The target is the crossover junction endodeoxyribonuclease RusA from Corynebacterium.

Target sequence: MTAPTTTPLLDCFIPGVPATQGSKRHVGNGRLVEMDKKLPTWRETIRLICRTKYKGEPIDAPVFVSVTFYLDRPKRPKFDRPATPGDLDKYMRALGDGLTGVVLKDDARIVHWDARKEYAPDSHMTGAHVTVKNAA

Starting minibinder sequence: QSEEERELLKQLLNALLKFDAGKLSAKELVDQMKEIIDEFAKEHPGFDAEEFFPEDVYSDDREEFLENVVDMIQRFIFKRLNQ

Modelled complex:
Amino acid sequence: MTAPTTTPLLDCFIPGVPATQGSKRHVGNGRLVEMDKKLPTWRETIRLICRTKYKGEPIDAPVFVSVTFYLDRPKRPKFDRPATPGDLDKYMRALGDGLTGVVLKDDARIVHWDARKEYAPDSHMTGAHVTVKNAA
Amino acid sequence: QSEEERELLKQLLNALLKFDAGKLSAKELVDQMKEIIDEFAKEHPGFDAEEFFPEDVYSDDREEFLENVVDMIQRFIFKRLNQ
């Protein structure tokens, strides 16, 4: 029996304030910049934490990625979960970019996402809990 | 345990990012982290600053030192998640 391994290739918590990637604004002369000003710091945090937790060459094989983004909870949230500005797929894009060149050779290697946004509980740091598993 | 712990972790992470970017020496990072931790410990009886930031975290090897600091921060976060 070749039961699926439960040992992930990466399993870590990336502390910080998650940011989105891919929302651009025009600044003149055909130039575009990212609207989320926290993105540079967030991507560098992803790279730093992942670089210390994953040793070896970036993975060049199909992977599954699971992630929970823990976001700041407002005092009076409209919903129990953060169905708020900041699209989940744009958080996923920032994570995929941050994993590229560190954990993964290319985020095109991600063949499955299990992703969600949650509010960070009062006793929990904001950030992202990430696992990466070999798909093959 | 709450906003003060998040602020502690945020300050430590910011200092670590400065070190990784080459804006701090290893000794400057240790000094800043000690200062941050000591200030937190003043307000939190029972917090063991030496357990959180042991002397063996420092390393002459830059990559090993970086790993030790990340492991220290992660250990604190993991302890919180399991409470």

All structures and binding outcomes described here come from computation rather than from experimental measurement.

## Design 1: positions 13 and 74

The binder takes two edits, leucine 13 to tyrosine and glutamine 74 to glycine, and predicted affinity decreases sharply. In the parent sequence, Leu13 in helix 1 rests against the target's Pro15 and Thr45, while Gln74 in helix 3 hydrogen-bonds to the backbone of target Phe13. The variant cannot be placed reliably. Tyrosine may be too bulky, and glycine could weaken the helix. Neither edit is kept.

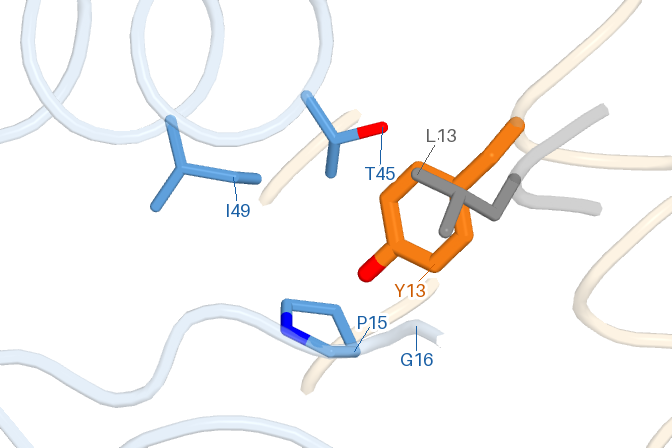
Leucine 13 to tyrosine near target Pro15, Thr45 and Ile49, with the old side chain gray, the new one orange and target residues blue. Only one of the repeated predictions is pictured each time, with dashes for its possible hydrogen bonds; the text counts only contacts that most of the models share.

## Design 2: position 52

Changing the binder's phenylalanine 52 to leucine increases predicted affinity. Neither side chain at this loop position makes a lasting contact with the target, so the interface offers no direct explanation. This design becomes the parent sequence.

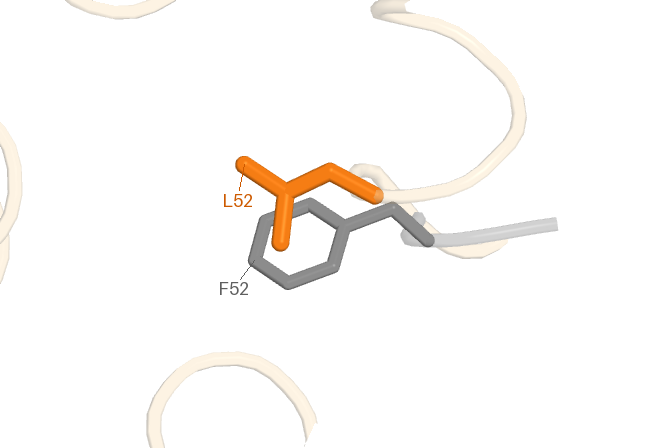
Phenylalanine 52 to leucine, with no target residue close enough to draw.

## Design 3: positions 13 and 66

With leucine 13 to tyrosine and leucine 66 to tyrosine, predicted affinity decreases steeply. Binder Leu13 lies against target Thr45, and Leu66 in helix 3 only grazes target Leu48, Arg51 and Thr52. Again no trustworthy complex emerges. The shared Tyr13 suggests crowding, although it has a companion edit both times. The parent sequence stands.

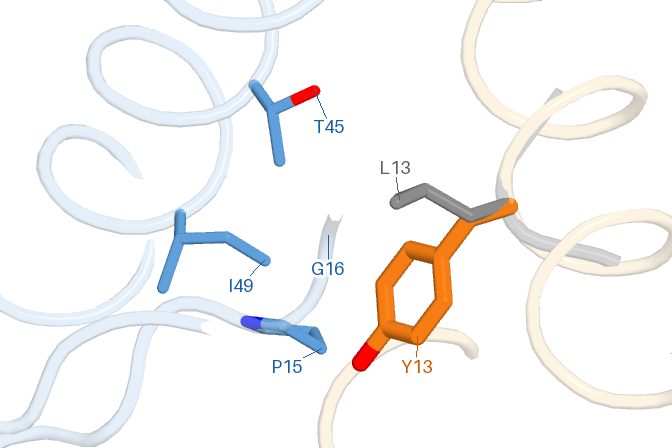
Leucine 13 to tyrosine, laid onto the earlier pose, near target Pro15, Thr45 and Ile49.

## Design 4: positions 6 and 73

Arginine 6 to histidine, together with isoleucine 73 to leucine, leaves predicted affinity essentially unchanged. In helix 1, His6 gives up arginine's salt bridge to target Asp72 and its hydrogen bond to the Pro121 backbone, but stays against His124 and Met125. Binder position 73 remains off the interface. Contacts gained elsewhere, such as binder Leu9 with target Pro15, may offset the losses. The edits are dropped.

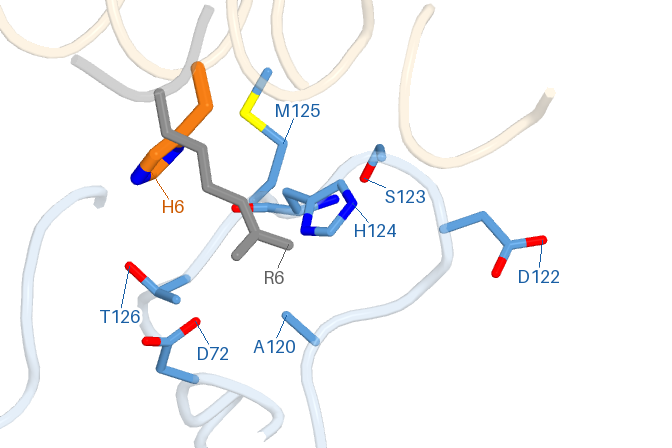
Arginine 6 to histidine beside target Asp72, His124 and Met125.

## Design 5: position 20

The single edit aspartate 20 to glutamine brings a large decrease in predicted affinity. This helix 1 position still touches target Leu48, but the neutral amide cannot form aspartate's salt bridge with target Arg51. That loss is the likely cause, and new contacts from binder Val70 and Phe78 do not make up for it. Asp20 stays.

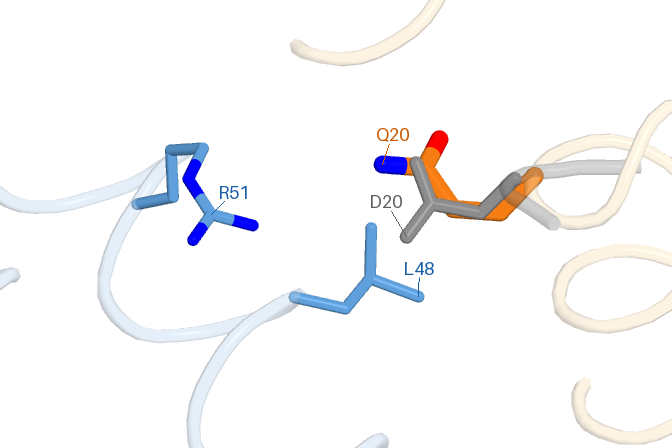
Aspartate 20 to glutamine beside target Leu48 and Arg51.

## Design 6: positions 74 and 81

Glutamine 74 becomes leucine, leucine 81 becomes alanine, and predicted affinity increases. Binder position 74 trades hydrogen bonds to target Lys53 and the Phe13 backbone for nonpolar contact with Phe13 and Pro15, a surface that plausibly suits leucine. Near the end of helix 3, position 81 shifts from target His124 to Met125, while binder Ile77 and Arg80 now engage His124. The edits cannot be credited separately, and both enter the parent sequence.

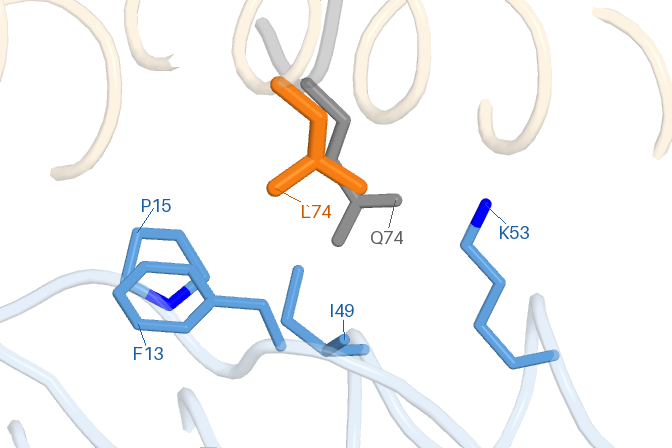
Glutamine 74 to leucine among target Phe13, Pro15, Ile49 and Lys53.

## Design 7: position 20

On the updated parent sequence, aspartate 20 to glutamine decreases predicted affinity. Contact with target Leu48 survives, but the Arg51 salt bridge disappears, and binder Glu67 leaves target Thr52. A new salt bridge between binder Glu63 and target Lys55 is apparently insufficient compensation. The edit is discarded.

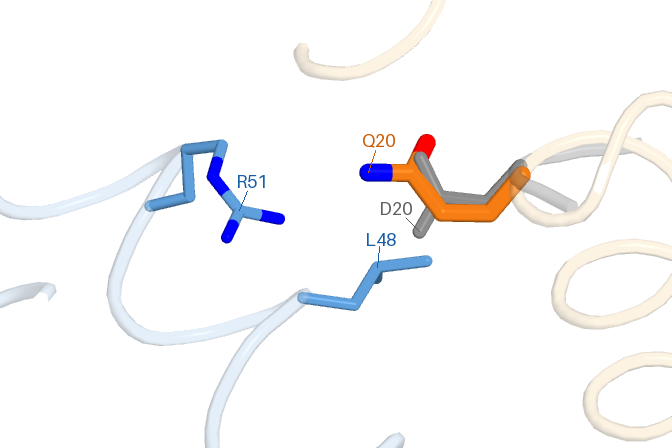
Aspartate 20 to glutamine next to target Leu48 and Arg51.

## Design 8: positions 5 and 10

Predicted affinity increases when glutamate 5 goes to tyrosine and lysine 10 to leucine, both in helix 1. Tyr5 keeps the contact with target His124, now offering an aromatic ring. Leu10 reaches target Val17, where lysine had no stable partner. Meanwhile, binder Arg6 loses its salt bridge to target Asp72 and gains hydrogen bonds to Thr126 and the Ser123 backbone. Added nonpolar contact may explain the gain, and the pair joins the parent sequence.

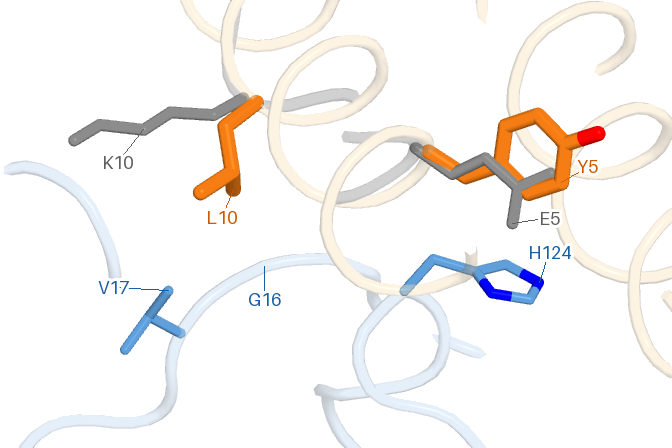
Glutamate 5 to tyrosine and lysine 10 to leucine near target Gly16, Val17 and His124.

## Design 9: positions 9 and 20

Pairing leucine 9 to isoleucine with aspartate 20 to glutamine holds predicted affinity about level. In helix 1, Ile9 settles against target His124, which leucine only brushed. Gln20 again lacks the salt bridge to target Arg51, and binder Leu74 loses target Phe13. Ile9 may compensate, or the bridge may matter less in this background. Neither edit is retained.

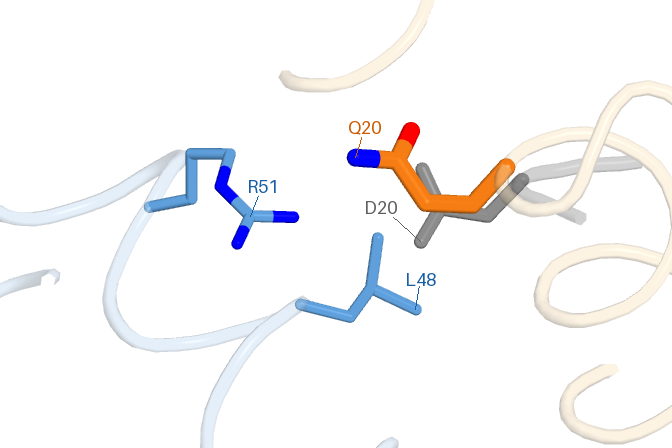
Aspartate 20 to glutamine alongside target Leu48 and Arg51.

## Design 10: positions 66 and 77

Two helix 3 edits, leucine 66 to aspartate and isoleucine 77 to glutamine, decrease predicted affinity. Asp66 abandons target Leu48 and only skims Thr52, and binder Leu17 loses Leu48 as well. Gln77 still lies against target Phe13, Pro15 and Met125, and hydrogen-bonds to the His124 and Thr126 backbone. Polar groups on these greasy patches probably cost more than they return. The parent sequence remains.

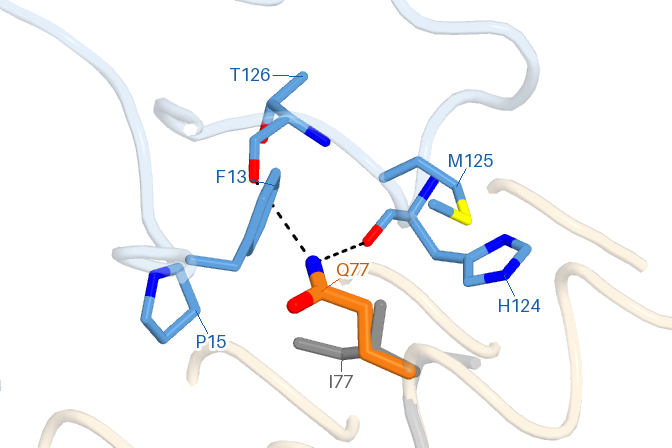
Isoleucine 77 to glutamine near target Phe13, Pro15, His124, Met125 and Thr126.

## Design 11: position 3

Glutamate 3 to lysine makes little difference to predicted affinity. At the start of helix 1, the binder's backbone hydrogen bond to target Ser123 fades to a glancing contact, and binder Ser2 also loses its bonds to Ser123. These peripheral interactions seem to contribute little. Glu3 is kept.

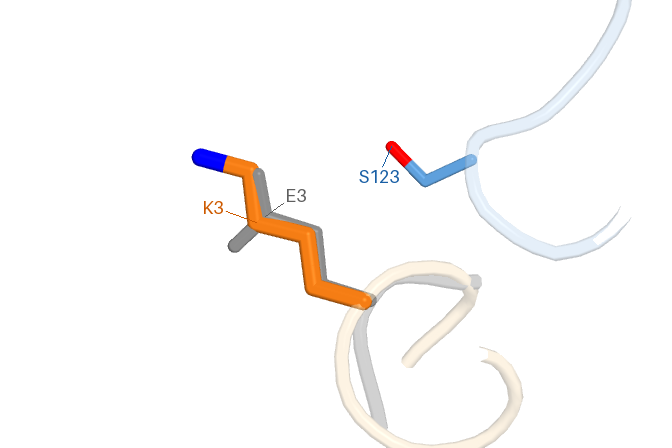
Glutamate 3 to lysine beside target Ser123.

## Design 12: positions 6 and 17

After arginine 6 to glutamine and leucine 17 to isoleucine, predicted affinity decreases. Gln6 preserves the hydrogen bonds to target Ser123 and Thr126 and adds Asp72 and Val17 as partners, but leaves His124. Ile17, in helix 1, keeps target Glu44 and loses Leu48. Binder Ser2 also lets go of target Ser123 and His124. Either edit could be responsible, and neither is carried forward.

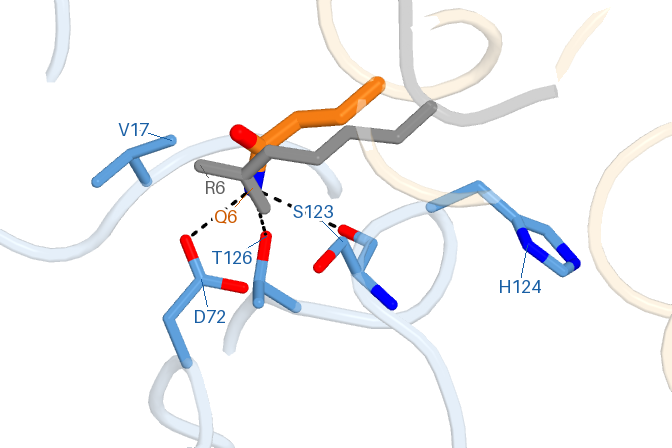
Arginine 6 to glutamine among target Val17, Asp72, Ser123, His124 and Thr126.

## Design 13: positions 16 and 20

A large decrease in predicted affinity follows leucine 16 to alanine with aspartate 20 to glutamine. In the parent sequence, both helix 1 residues cover target Leu48. Their replacements scarcely reach it, and the salt bridge to target Arg51 is gone. Losing nonpolar cover and charge pairing together probably outweighs binder Arg6 regaining target Asp72. The design is set aside.

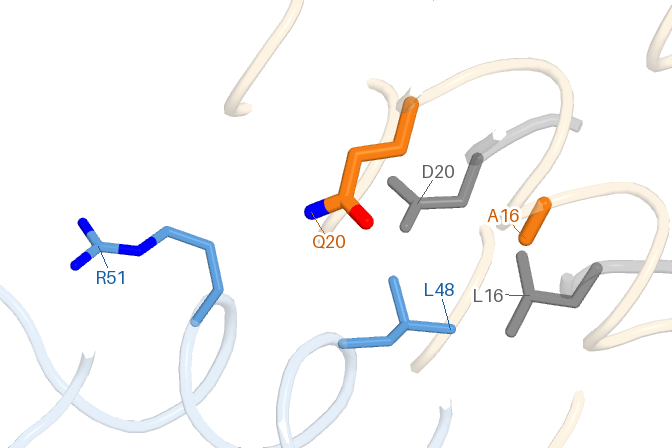
Leucine 16 to alanine and aspartate 20 to glutamine beside target Leu48 and Arg51.

## Design 14: positions 17 and 81

Leucine 17 to aspartate, combined with alanine 81 to leucine, decreases predicted affinity greatly. The contacts of binder Leu17 with target Glu44 and Leu48, and of Ala81 with Met125, give way to an uncertain placement. Earlier designs accommodated Leu81, so suspicion falls on Asp17, which would put a negative charge beside an acidic and a nonpolar target residue. Both edits are dropped.

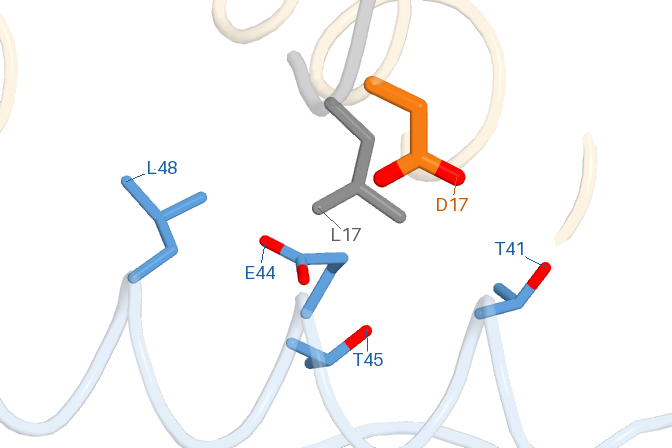
Leucine 17 to aspartate, laid onto the earlier pose, near target Thr41, Glu44, Thr45 and Leu48.

## Design 15: positions 16 and 17

The edits are leucine 16 to phenylalanine and leucine 17 to histidine, and predicted affinity decreases substantially. Phe16 touches target Leu48 and Arg51, while His17 hydrogen-bonds to target Glu44 but loses Leu48. The whole binder sits differently, suggesting that the two rings together fit poorly where the leucines were. The parent sequence is unchanged.

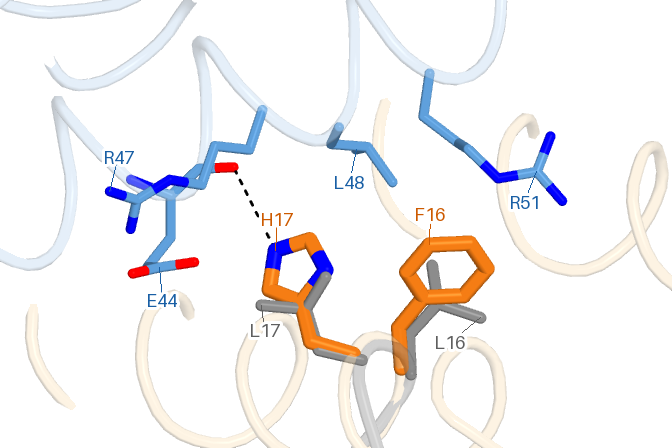
Leucine 16 to phenylalanine and leucine 17 to histidine near target Glu44, Leu48 and Arg51, with the old binder laid onto the new pose.

## Design 16: positions 9 and 17

Predicted affinity hardly moves with leucine 9 to isoleucine and leucine 17 to isoleucine. Ile9 again meets target His124 more fully, while Ile17 keeps target Glu44 without Leu48. The gain may balance the loss, or both conservative edits may simply be tolerated. Neither is adopted.

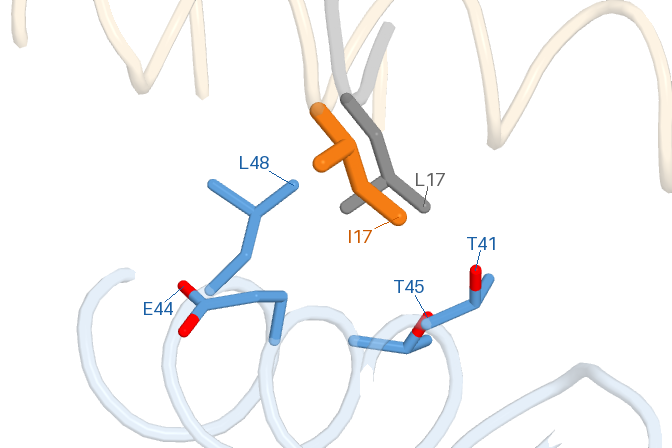
Leucine 17 to isoleucine near target Thr41, Glu44, Thr45 and Leu48.

## Design 17: positions 3 and 13

Changing glutamate 3 to aspartate and leucine 13 to aspartate decreases predicted affinity markedly. Binder Glu3 had bonded through its backbone to target Ser123, and Leu13 had rested on Thr45, but the variant has no dependable binding position. Since position 3 tolerated even lysine, burying a charge at 13 is the likelier problem. The edits are not kept.

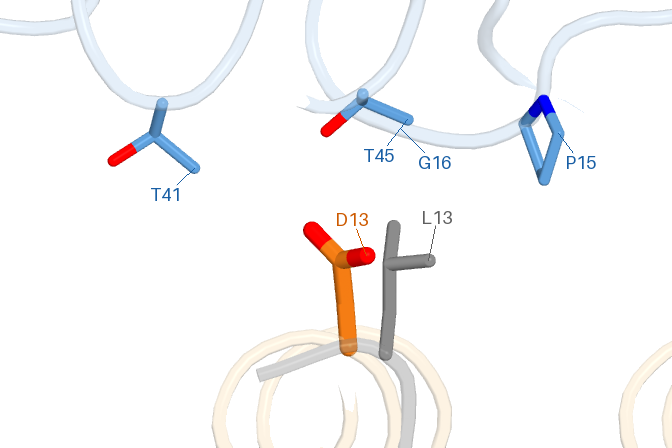
Leucine 13 to aspartate, laid onto the earlier pose, near target Pro15, Thr41 and Thr45.

## What the target wants

The best overall is design 8, with a confidently modelled interface and a large increase in predicted affinity over the start. It carries Tyr5, Leu10, Leu52, Leu74 and Ala81.

Final sequence: QSEEYRELLLQLLNALLKFDAGKLSAKELVDQMKEIIDEFAKEHPGFDAEELFPEDVYSDDREEFLENVVDMILRFIFKRANQ

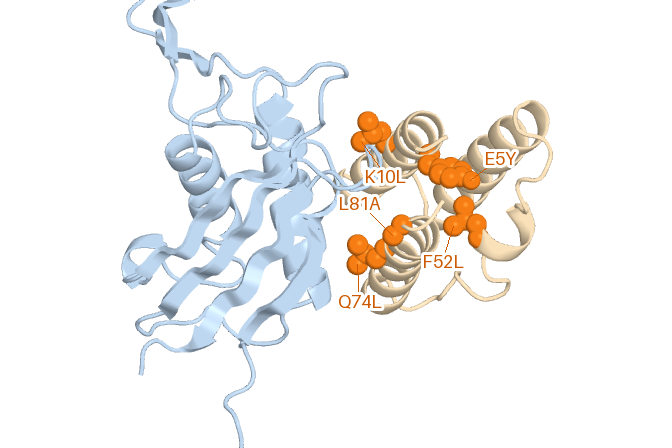
The final complex, with the target pale blue, the binder pale orange and side chains that differ from the start as orange spheres.

The predictions favor medium-sized aliphatic side chains against the target's helix, with binder Leu13 on Thr45, Leu16, Leu17 and Leu66 around Leu48, and Val70 on Ile49 and Thr52. Beside this core they generally prefer binder Asp20, paired with target Arg51, over glutamine. Binder Glu67 and Asp71 pair with target Lys55 and Lys53, though neither was edited.

A second nonpolar patch, target Phe13, Pro15 and Met125, is covered by binder Leu74, Ile77, Phe78 and Ala81, while Tyr5 and Leu10 extend the interface to target His124 and Val17. Binder position 3 appears permissive, and the Arg6 salt bridge to target Asp72 dispensable.

The predictions argue against aspartate or tyrosine at binder positions 13 and 66, alanine or phenylalanine at 16, aspartate or histidine at 17, glycine at 74 and glutamine at 77. All of these came in paired edits, so the case is stronger for preserving the close-fitting nonpolar core than against any one substitution.